Researcher: Which surface of the target, a glycosyltransferase family 2 protein from Microbacteriaceae, does this antibody Fv cover?

Target: MSDPLLSVVIPVHDAAPWIGELLDSVLDQDVEAMEVLVVDDRSSDETAGIIASFRARDPRVQHLRSDAPGGAAARNTGATAARG

Starting Fv: VH: QVQLVQSGAEVKKPGASVKVSCKASGYNFNKRAISWVRQAPGQGIEWMGWILPFNGRTNYAQKVQGRVTMTTDRSTSTAYMDLRSLRSDDTAVYYCARLHPFYSRKKKKKEKKSVWGQGTTVTVSS VL: DVVMTQSPLSLPVTLGQPASISCRSSQSLFDSYGHDYLNWFQQRPGQSPRRLIYKASNRASGVPDRFSGSGSGTDFTLKISRVEAEDVGFYYCMQEFQLPLTFGGGTKVEIK

Predicted structure:
């Protein structure tokens, strides 16, 4: 019952070509008590729409927007939001 | 057997609040979201929101945002929906439901059967 | 919000004959994986809804094979190949492509 909370932080930018497959893989893992924080560095492609569709079917997925550009800023936003 | 059992019918006056309970059994309560939906007399089905018990995260439909609070008590495997500032058009049958099936450990293996509570009639009349 | 429109609203049927219900969405429910996130639910009189179809065309566990779903994108159909007395009730489509989850207005199936 008391599985550890796992926090998975995924920084993305224009990730439409791969984010769907990555989210499928992460969400199908044997650790059910997890959160998946997709931190979006201002994507301009279909990335946000793909994330939104996963959120409709899996409440473990969150879509966060980075405070500043760059992968380091996205990782910082995710680390601050994580609860695990 | 997966089961969702709801609290009994409620009669309320406008301006009051109602809190409907939904006790789950037969699965790991913490790991699956509970949705709340309602069906007004002679009307279709309206999704109100969901809660994920293990982290308490919620998403509320805009129409009820600000008036609804969804919570859980993990020790009793019970979900709650608290609707405040009731109006006559809140009269409905309220259901809790698992709309997203429990995932199997195996990829793509899936049980897509939904599980619904029996419904709780809430009547709001002056 | 994704608007789901069902037709007909009322569908009187003859026992043993086929029935067909249409559902249209205000936007595509098709994702990059080739899935349409459209569900069909049945609500018998006095009962809670139950899922019949998920991902547009897949029958849920325990659902008789006389129920089938088809369609893609914005246009979807539920078919009952031979209506039985127990099929009386309301039928709803629901999209799970994006939040909020939204249902069609329903179709009442009744024996004429």
């Amino acid at each position: 019952m008391s599985d550890p909370l796992l926090s998975v932080v995924i920084p993305v930018h224009d990730a439409a070509p791969w984010i769907g497959e990555l989210l499928d893989s992460v969400l199908d893992q044997d650790v059910e008590a997890m959160e998946v924080l997709v931190v979006d560095d201002r994507s301009s492609d279909e990335t946000a729409g793909i994330i939104a569709s996963f959120r409709a079917r899996d409440p473990r997925v969150q879509h966060l927007r980075s405070d500043a550009p760059g992968g380091a800023a996205a990782r910082n936003t995710g680390a601050t939001a994580a609860r695990g | 057997q997966v089961q969702l059992v709801q609290s009994g019918a409620e009669v309320k006056k406008p301006g009051a609040s109602v809190k409907v309970s939904c006790k789950a059994s037969g699965y790991n309560f913490n790991k699956r979201a509970i949705s709340w939906v309602r069906q007004a007399p002679g009307q279709g089905i309206e999704w109100m929101g969901w809660i994920l018990p293990f982290n308490g995260r919620t998403n509320y439909a805009q129409k009820v945002q600000g008036r609804v609070t969804m919570t859980t008590d993990r020790s009793t495997s019970t979900a709650y929906m608290d609707l405040r500032s009731l109006r006559s058009d809140d009269t409905a049958v309220y259901y809790c439901a698992r709309l997203h099936p429990f995932y199997s450990r195996k990829k793509k293996k899936k049980e897509k059967k939904s599980v619904w509570g029996q419904g709780t009639t809430v009547t709001v009349s002056s | 919000d994704v608007v789901m429109t069902q037709s007909p609203l009322s569908l009187p049927v003859t026992l043993g004959q086929p029935a067909s219900i249409s559902c249209r969405s205000s936007q595509s429910l098709f994702d990059s994986y080739g899935h349409d996130y459209l569900n069909w639910f049945q609500q018998r009189p006095g009962q809670s809804p139950r899922r019949l179809i998920y991902k547009a065309s897949n029958r849920a566990s325990g659902v008789p094979d006389r129920f089938s779903g088809s369609g893609s994108g914005t246009d979807f159909t539920l078919k009952i190949s031979r209506v039985e007395a127990e099929d009386v009730g309301f039928y709803y489509c629901m999209q799970e492509f994006q939040l909020p989850l939204t249902f069609g207005g329903g179709t009442k199936v009744e024996i004429k």

Modeller: It covers helices and neighbouring loops that mix charged and nonpolar side chains. All structures and binding outcomes here are predictions, with no measurements behind them. Antibody residues are marked HC (heavy chain) or LC (light chain) and numbered sequentially along each chain; unmarked residues are the target's.

Researcher: The first mutant combines HC P101L, HC K106R and LC F97I. The proline has no steady contact, the lysine grazes D28, and the phenylalanine's backbone hydrogen-bonds to S53. Is the association less stable?

Modeller: No, predicted stability is about the same, so the starting design remains our baseline. HC R106 hydrogen-bonds to Q29, while LC I97 loses the S53 bond and LC E96 its backbone bond to R57. Gains and losses may cancel.

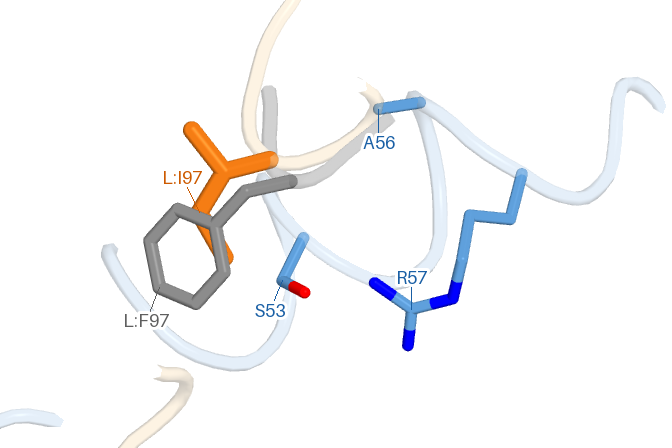
LC F97I beside S53, A56 and R57, with the old side chain gray, the new orange and target residues blue. Each close-up shows one of several predicted models, with close polar atoms joined by dashes; the text counts only contacts that most of the models share.

Researcher: HC F54 lies against L5, A33, M34 and R60, HC F102 against E32, and LC Y37 against R57. Would HC F54L, HC F102Y and LC Y37W loosen the grip?

Modeller: No, the modelled grip stays about level, and the baseline stands. The leucine keeps only A33, the tyrosine hydrogen-bonds to R60, and the tryptophan still meets R57. The new bond may offset lost packing.

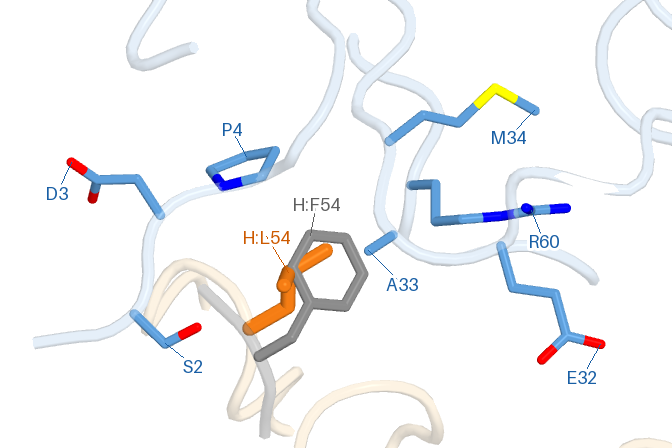
HC F54L near A33, M34 and R60.

Researcher: LC Y33 rests on G20 and E21, bonding to their backbone; LC Q98 brushes A56, and HC K108 has no steady partner. True or false: HC K108H, LC Y33S and LC Q98M change binding very little.

Modeller: True, as predicted, and none is kept. Neither histidine nor serine holds the target, and methionine only skims it. A new salt bridge from LC D31 to R57 may compensate for the missing ring.

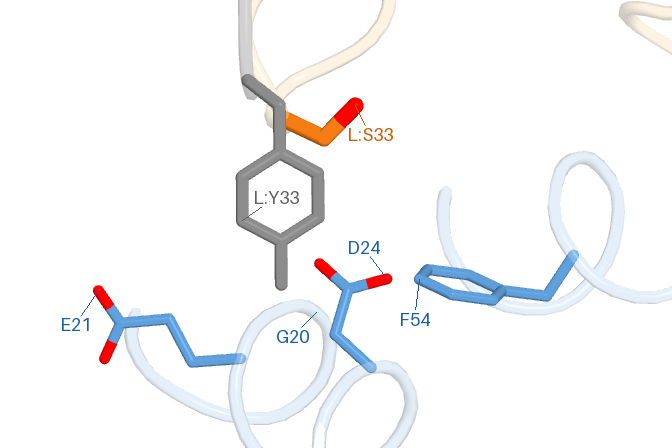
LC Y33S near G20, E21, D24 and F54.

Researcher: HC K106 grazes D28, LC S32 has no lasting contact, and LC E96 meets R57 through packing and a backbone hydrogen bond. Tell me if HC K106R, LC S32Y and LC E96S compromise binding.

Modeller: They don't; they strengthen predicted binding, and this becomes the baseline. HC R106 bonds to D28's backbone, LC Y32 covers A16, E46 and I50, and LC S96 preserves both R57 interactions. Neighbouring LC Y33 gains A16 and I50. Broader aromatic packing plausibly helps, though no edit is isolated.

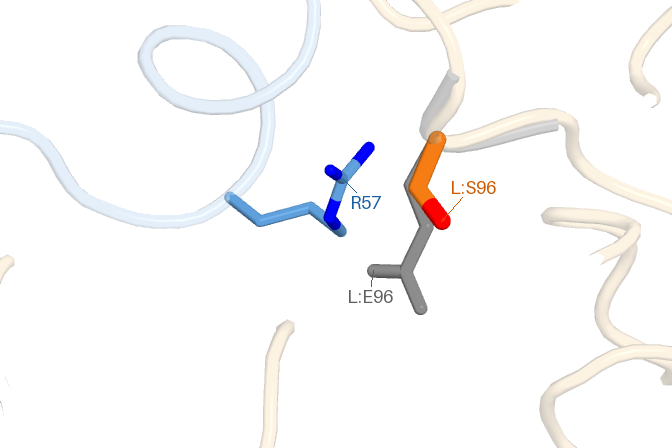
LC E96S beside R57.

Researcher: HC L52 touches P59 and R60, HC R57 bonds to E35 and Q62 beside R83, and HC R106 holds D28's backbone. True or false: HC L52M, HC R57Y and HC R106Y strengthen binding.

Modeller: False; computed binding gets much weaker. HC M52 loses R60, HC Y57 replaces the E35 salt bridge with a hydrogen bond, and HC Y106 hardly reaches D28. LC S96 also loses its backbone bond. Removing positive charges near acidic residues may be costly.

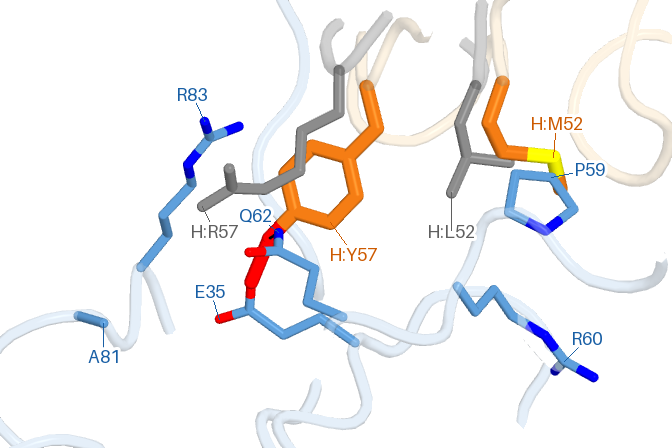
HC R57Y and HC L52M among E35, P59, R60, Q62 and R83.

Researcher: HC P101 and HC K107 lack steady contacts, and HC F102 skims D58 and R60. Would swapping the baseline for the mutant with HC P101L, HC F102R and HC K107R improve our hit?

Modeller: Yes, a predicted improvement, and all three carry forward. HC R102 forms salt bridges with D24, D28 and D58 and bonds to L27's backbone. HC L101 settles against R57, while HC R107 stays free. Matching that acidic cluster probably outweighs repulsion from nearby R60, though the edits share the credit.

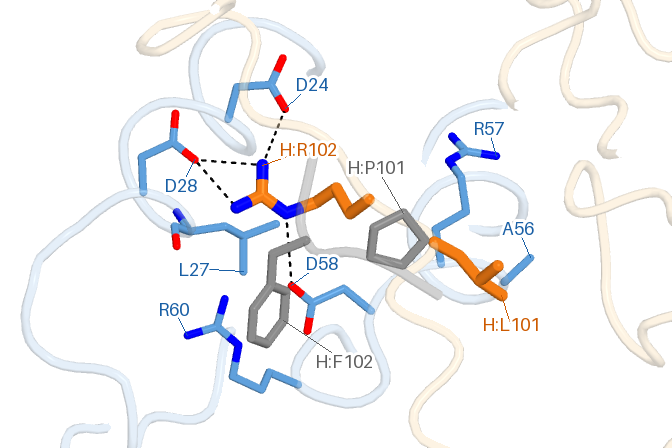
HC F102R and HC P101L among D24, L27, D28, R57 and D58.

Researcher: HC S104 hydrogen-bonds to D28, LC F97's backbone to S53, and LC L99 rests on A56. Do HC S104H, LC F97T and LC L99Y destabilize the association?

Modeller: Yes, the modelled association is far less stable. Histidine keeps the D28 bond and tyrosine adds one to R55's backbone, but threonine loses the S53 bond, and LC Y32 leaves A16 and E46. The larger side chains may disturb the fit elsewhere.

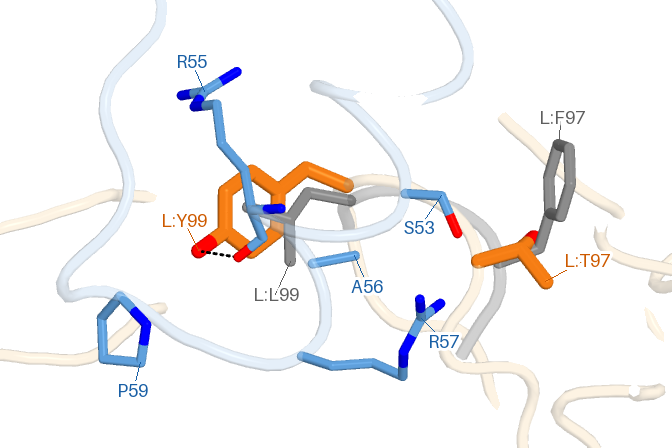
LC L99Y and LC F97T near S53, R55 and A56.

Researcher: LC Y37 leans on R57, LC F97 bonds to S53, and LC Q98 brushes A56. Would a mutant with LC Y37Q, LC F97I and LC Q98L lose grip?

Modeller: No, its expected grip is similar, so the baseline stays. The new residues sit against R57, S53 and A52 respectively, perhaps balancing the lost S53 bond and the reduced contact around A16 and I50.

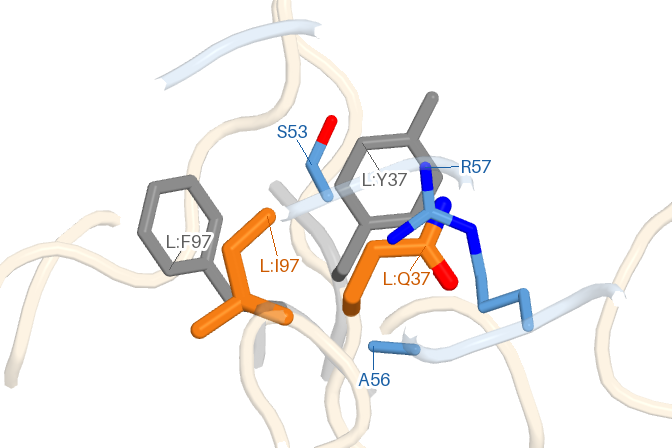
LC F97I and LC Y37Q beside S53, A56 and R57.

Researcher: LC Y32 covers A16, E46 and I50, LC Y33 bonds to the backbone of A16 and G20, and LC S96 to R57. True or false: LC Y32D, LC Y33L and LC S96Q change little.

Modeller: False; predicted binding deteriorates sharply. Aspartate gives up the ring's packing, while leucine and glutamine still touch the target but lose the hydrogen bonds. HC R102 also loses its D24 bridge, so the damage seems to spread across both chains.

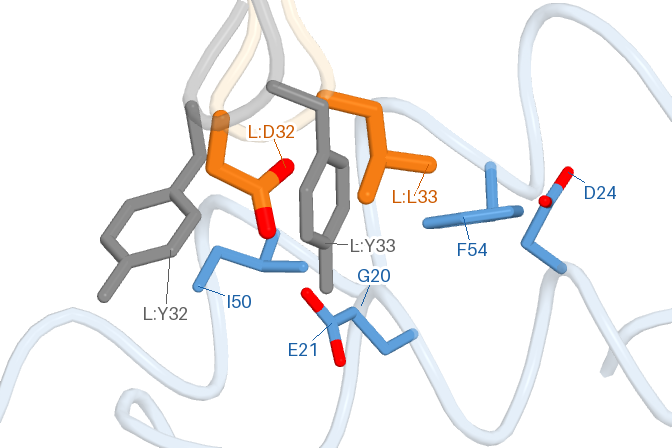
LC Y33L and LC Y32D near G20, D24, I50 and F54, with the old binder laid onto the new pose.

Researcher: HC R57 hydrogen-bonds to Q62, LC Y32 spans A16, E46 and I50, and LC Q98 grazes A56. Tell me if HC R57G, LC Y32H and LC Q98G compromise binding.

Modeller: Yes, computed binding is compromised. HC G57 abandons Q62, LC H32 loses A16, and LC G98 remains marginal. The smaller side chains probably leave useful surface uncovered.

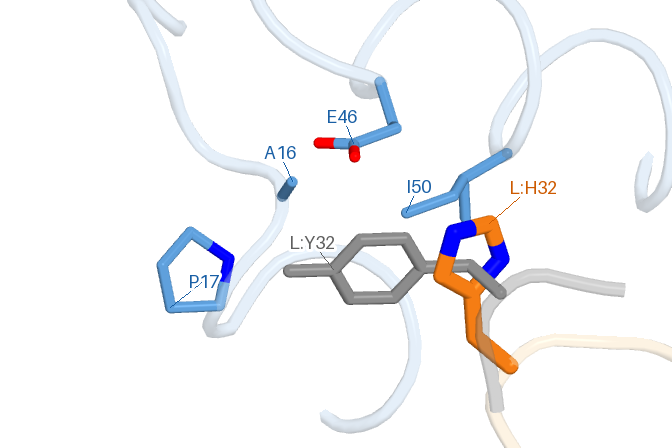
LC Y32H beside A16, P17, E46 and I50.

Researcher: HC N55's backbone bonds to R83, LC Y37 lies against R57, and LC Q98 skims A56. True or false: HC N55S, LC Y37E and LC Q98T strengthen binding.

Modeller: False; it is predicted to weaken. Serine keeps the backbone bond, threonine stays peripheral, and glutamate gains a salt bridge to R57. However, LC Y32 and LC Y33 both lose A16. The new charge pair may not repay that loss and the cost of stripping water from glutamate.

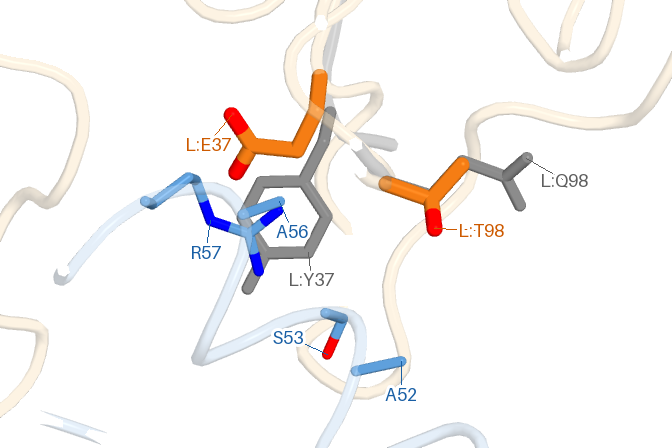
LC Y37E and LC Q98T near A52, A56 and R57.

Researcher: HC L101 and LC S96 both contact R57, while LC Y33 holds A16, G20 and I50. Would adopting HC L101R, LC Y33N and LC S96G improve our hit?

Modeller: No, it is a large predicted setback. Each new residue makes only glancing contact with R57, the binder shifts, and HC R102 loses its D24 bridge. Replacing the packing around R57 with a like charge and a flexible glycine may unseat the loops.

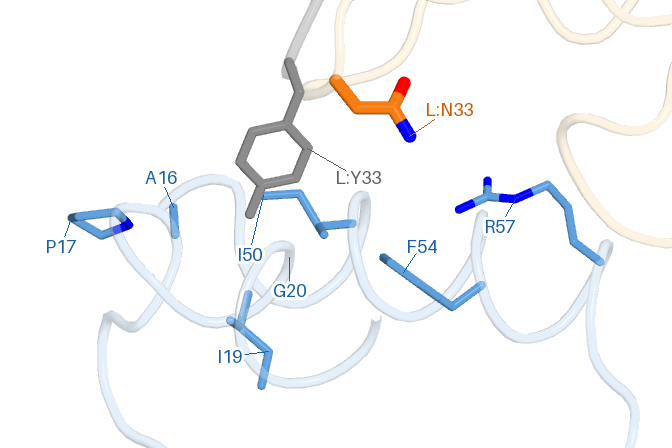
LC Y33N near A16, G20, I50 and R57.

Researcher: HC F54 covers L5, A33, M34 and R60, LC Y33 holds A16, G20 and I50, and LC Y37 meets R57. Do HC F54L, LC Y33A and LC Y37Q make the association less stable?

Modeller: No, computed stability is about the same, and the baseline holds. Leucine retains all but R60, glutamine keeps R57, and alanine has no steady contact. LC Y33 thus looks dispensable, although new salt bridges from HC R57 to E35 and LC D31 to R57 may compensate.

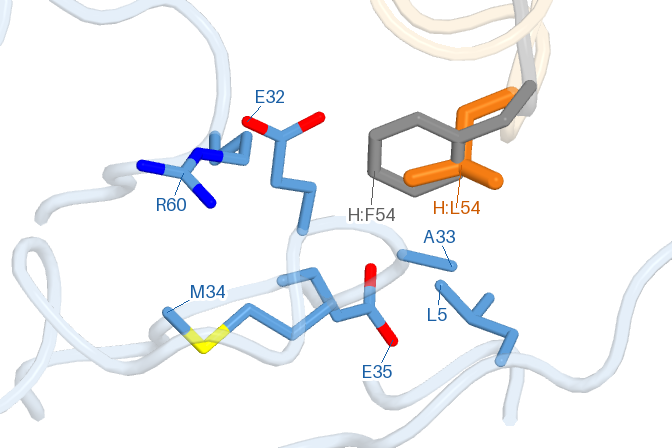
HC F54L beside L5, A33, M34 and R60.

Researcher: HC N30 brushes D3, HC K112 grazes E32, and LC L99 sits on A56. Would HC N30R, HC K112L and LC L99T loosen the grip?

Modeller: Yes, the modelled grip loosens greatly. Arginine bonds to S2, leucine has no steady partner, and threonine keeps A56, which hardly explains the drop. The cause may be indirect, since HC L101 leaves R57 and HC R102 loses its bonds to D24 and L27.

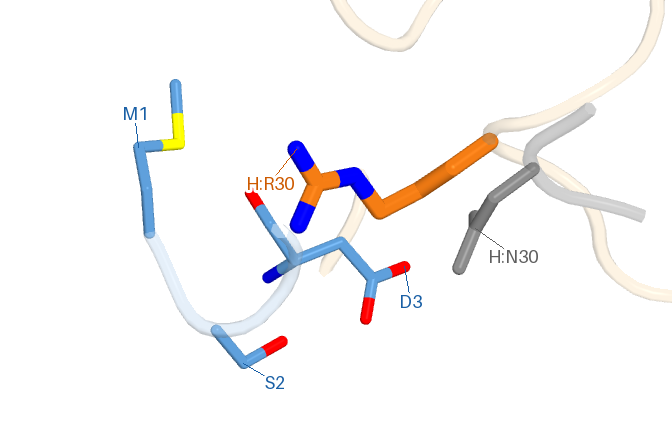
HC N30R near M1, S2 and D3.

Researcher: HC R102 bridges D24, D28 and D58, while the backbones of LC S96 and LC F97 bond to R57 and S53. True or false: HC R102N, LC S96L and LC F97I change binding very little.

Modeller: False; predicted binding deteriorates. Asparagine hydrogen-bonds to D58 and R57's backbone but cannot form salt bridges. Both LC replacements touch their partners without the backbone bonds. Lost charge pairing probably contributes.

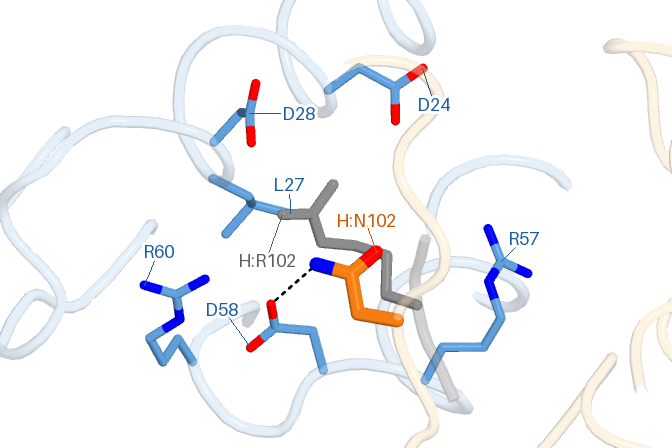
HC R102N among D24, D28, R57 and D58.

Researcher: HC R57 bonds to Q62, HC S104 to D28, and LC S96 to the target's R57. Tell me if HC R57G, HC S104G and LC S96K compromise binding.

Modeller: Yes, severely, according to the prediction. All those hydrogen bonds disappear. Lysine still lies against R57, where its positive charge may be unwelcome, and HC L101 loses its contact there.

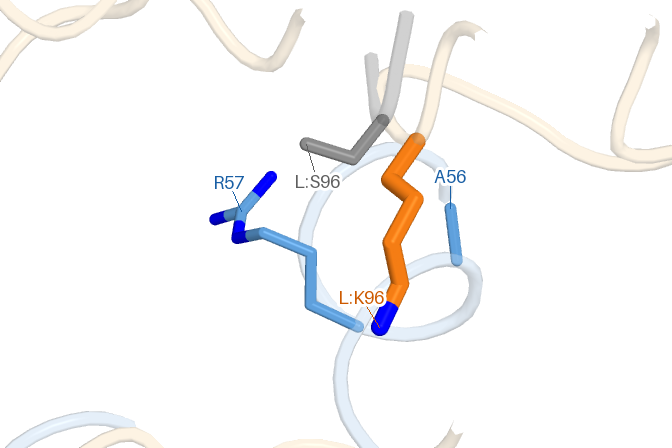
LC S96K beside R57.

Researcher: Which design comes out best overall?

Modeller: The baseline carrying HC P101L, HC F102R, HC K106R, HC K107R, LC S32Y and LC E96S. It is predicted to bind better than the start, with moderate confidence in its interface.

Its sequence: VH: QVQLVQSGAEVKKPGASVKVSCKASGYNFNKRAISWVRQAPGQGIEWMGWILPFNGRTNYAQKVQGRVTMTTDRSTSTAYMDLRSLRSDDTAVYYCARLHLRYSRRRKKKEKKSVWGQGTTVTVSS VL: DVVMTQSPLSLPVTLGQPASISCRSSQSLFDYYGHDYLNWFQQRPGQSPRRLIYKASNRASGVPDRFSGSGSGTDFTLKISRVEAEDVGFYYCMQSFQLPLTFGGGTKVEIK

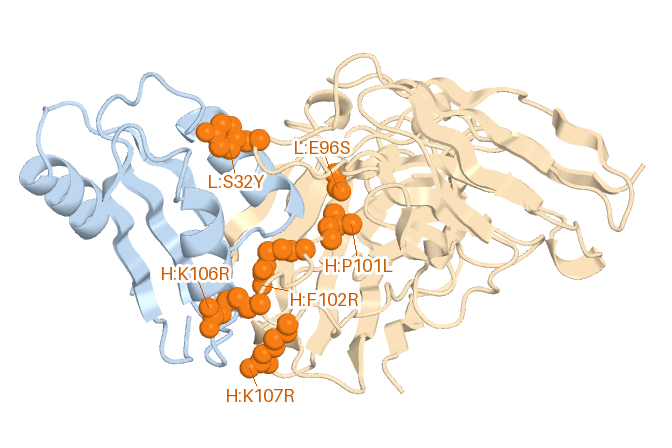
The whole final complex, target pale blue and binder pale orange, with side chains that differ from the start as orange spheres.

Researcher: What does this target want from a binder?

Modeller: The predictions favor arginine at HC 102 facing D24, D28 and D58, leucine at HC 101 against R57, and tyrosine at LC 32 over A16, E46 and I50. They also favor serine at LC 96, with its backbone bonded to R57. Every mutant replacing that serine fares worse, as does every one replacing HC R57, HC S104 or LC L99, though grouped edits leave individual blame uncertain.

Some rings appear negotiable: leucine at HC 54, alanine at LC 33, glutamine at LC 37 and isoleucine at LC 97 all occur in mutants with little predicted change. The predictions discourage positive charge at HC 101 or LC 96, acids at LC 32 or LC 37, and glycine in place of hydrogen-bonding residues. Above all, they favor holding the acidic cluster, R57 and the patch around I50 together.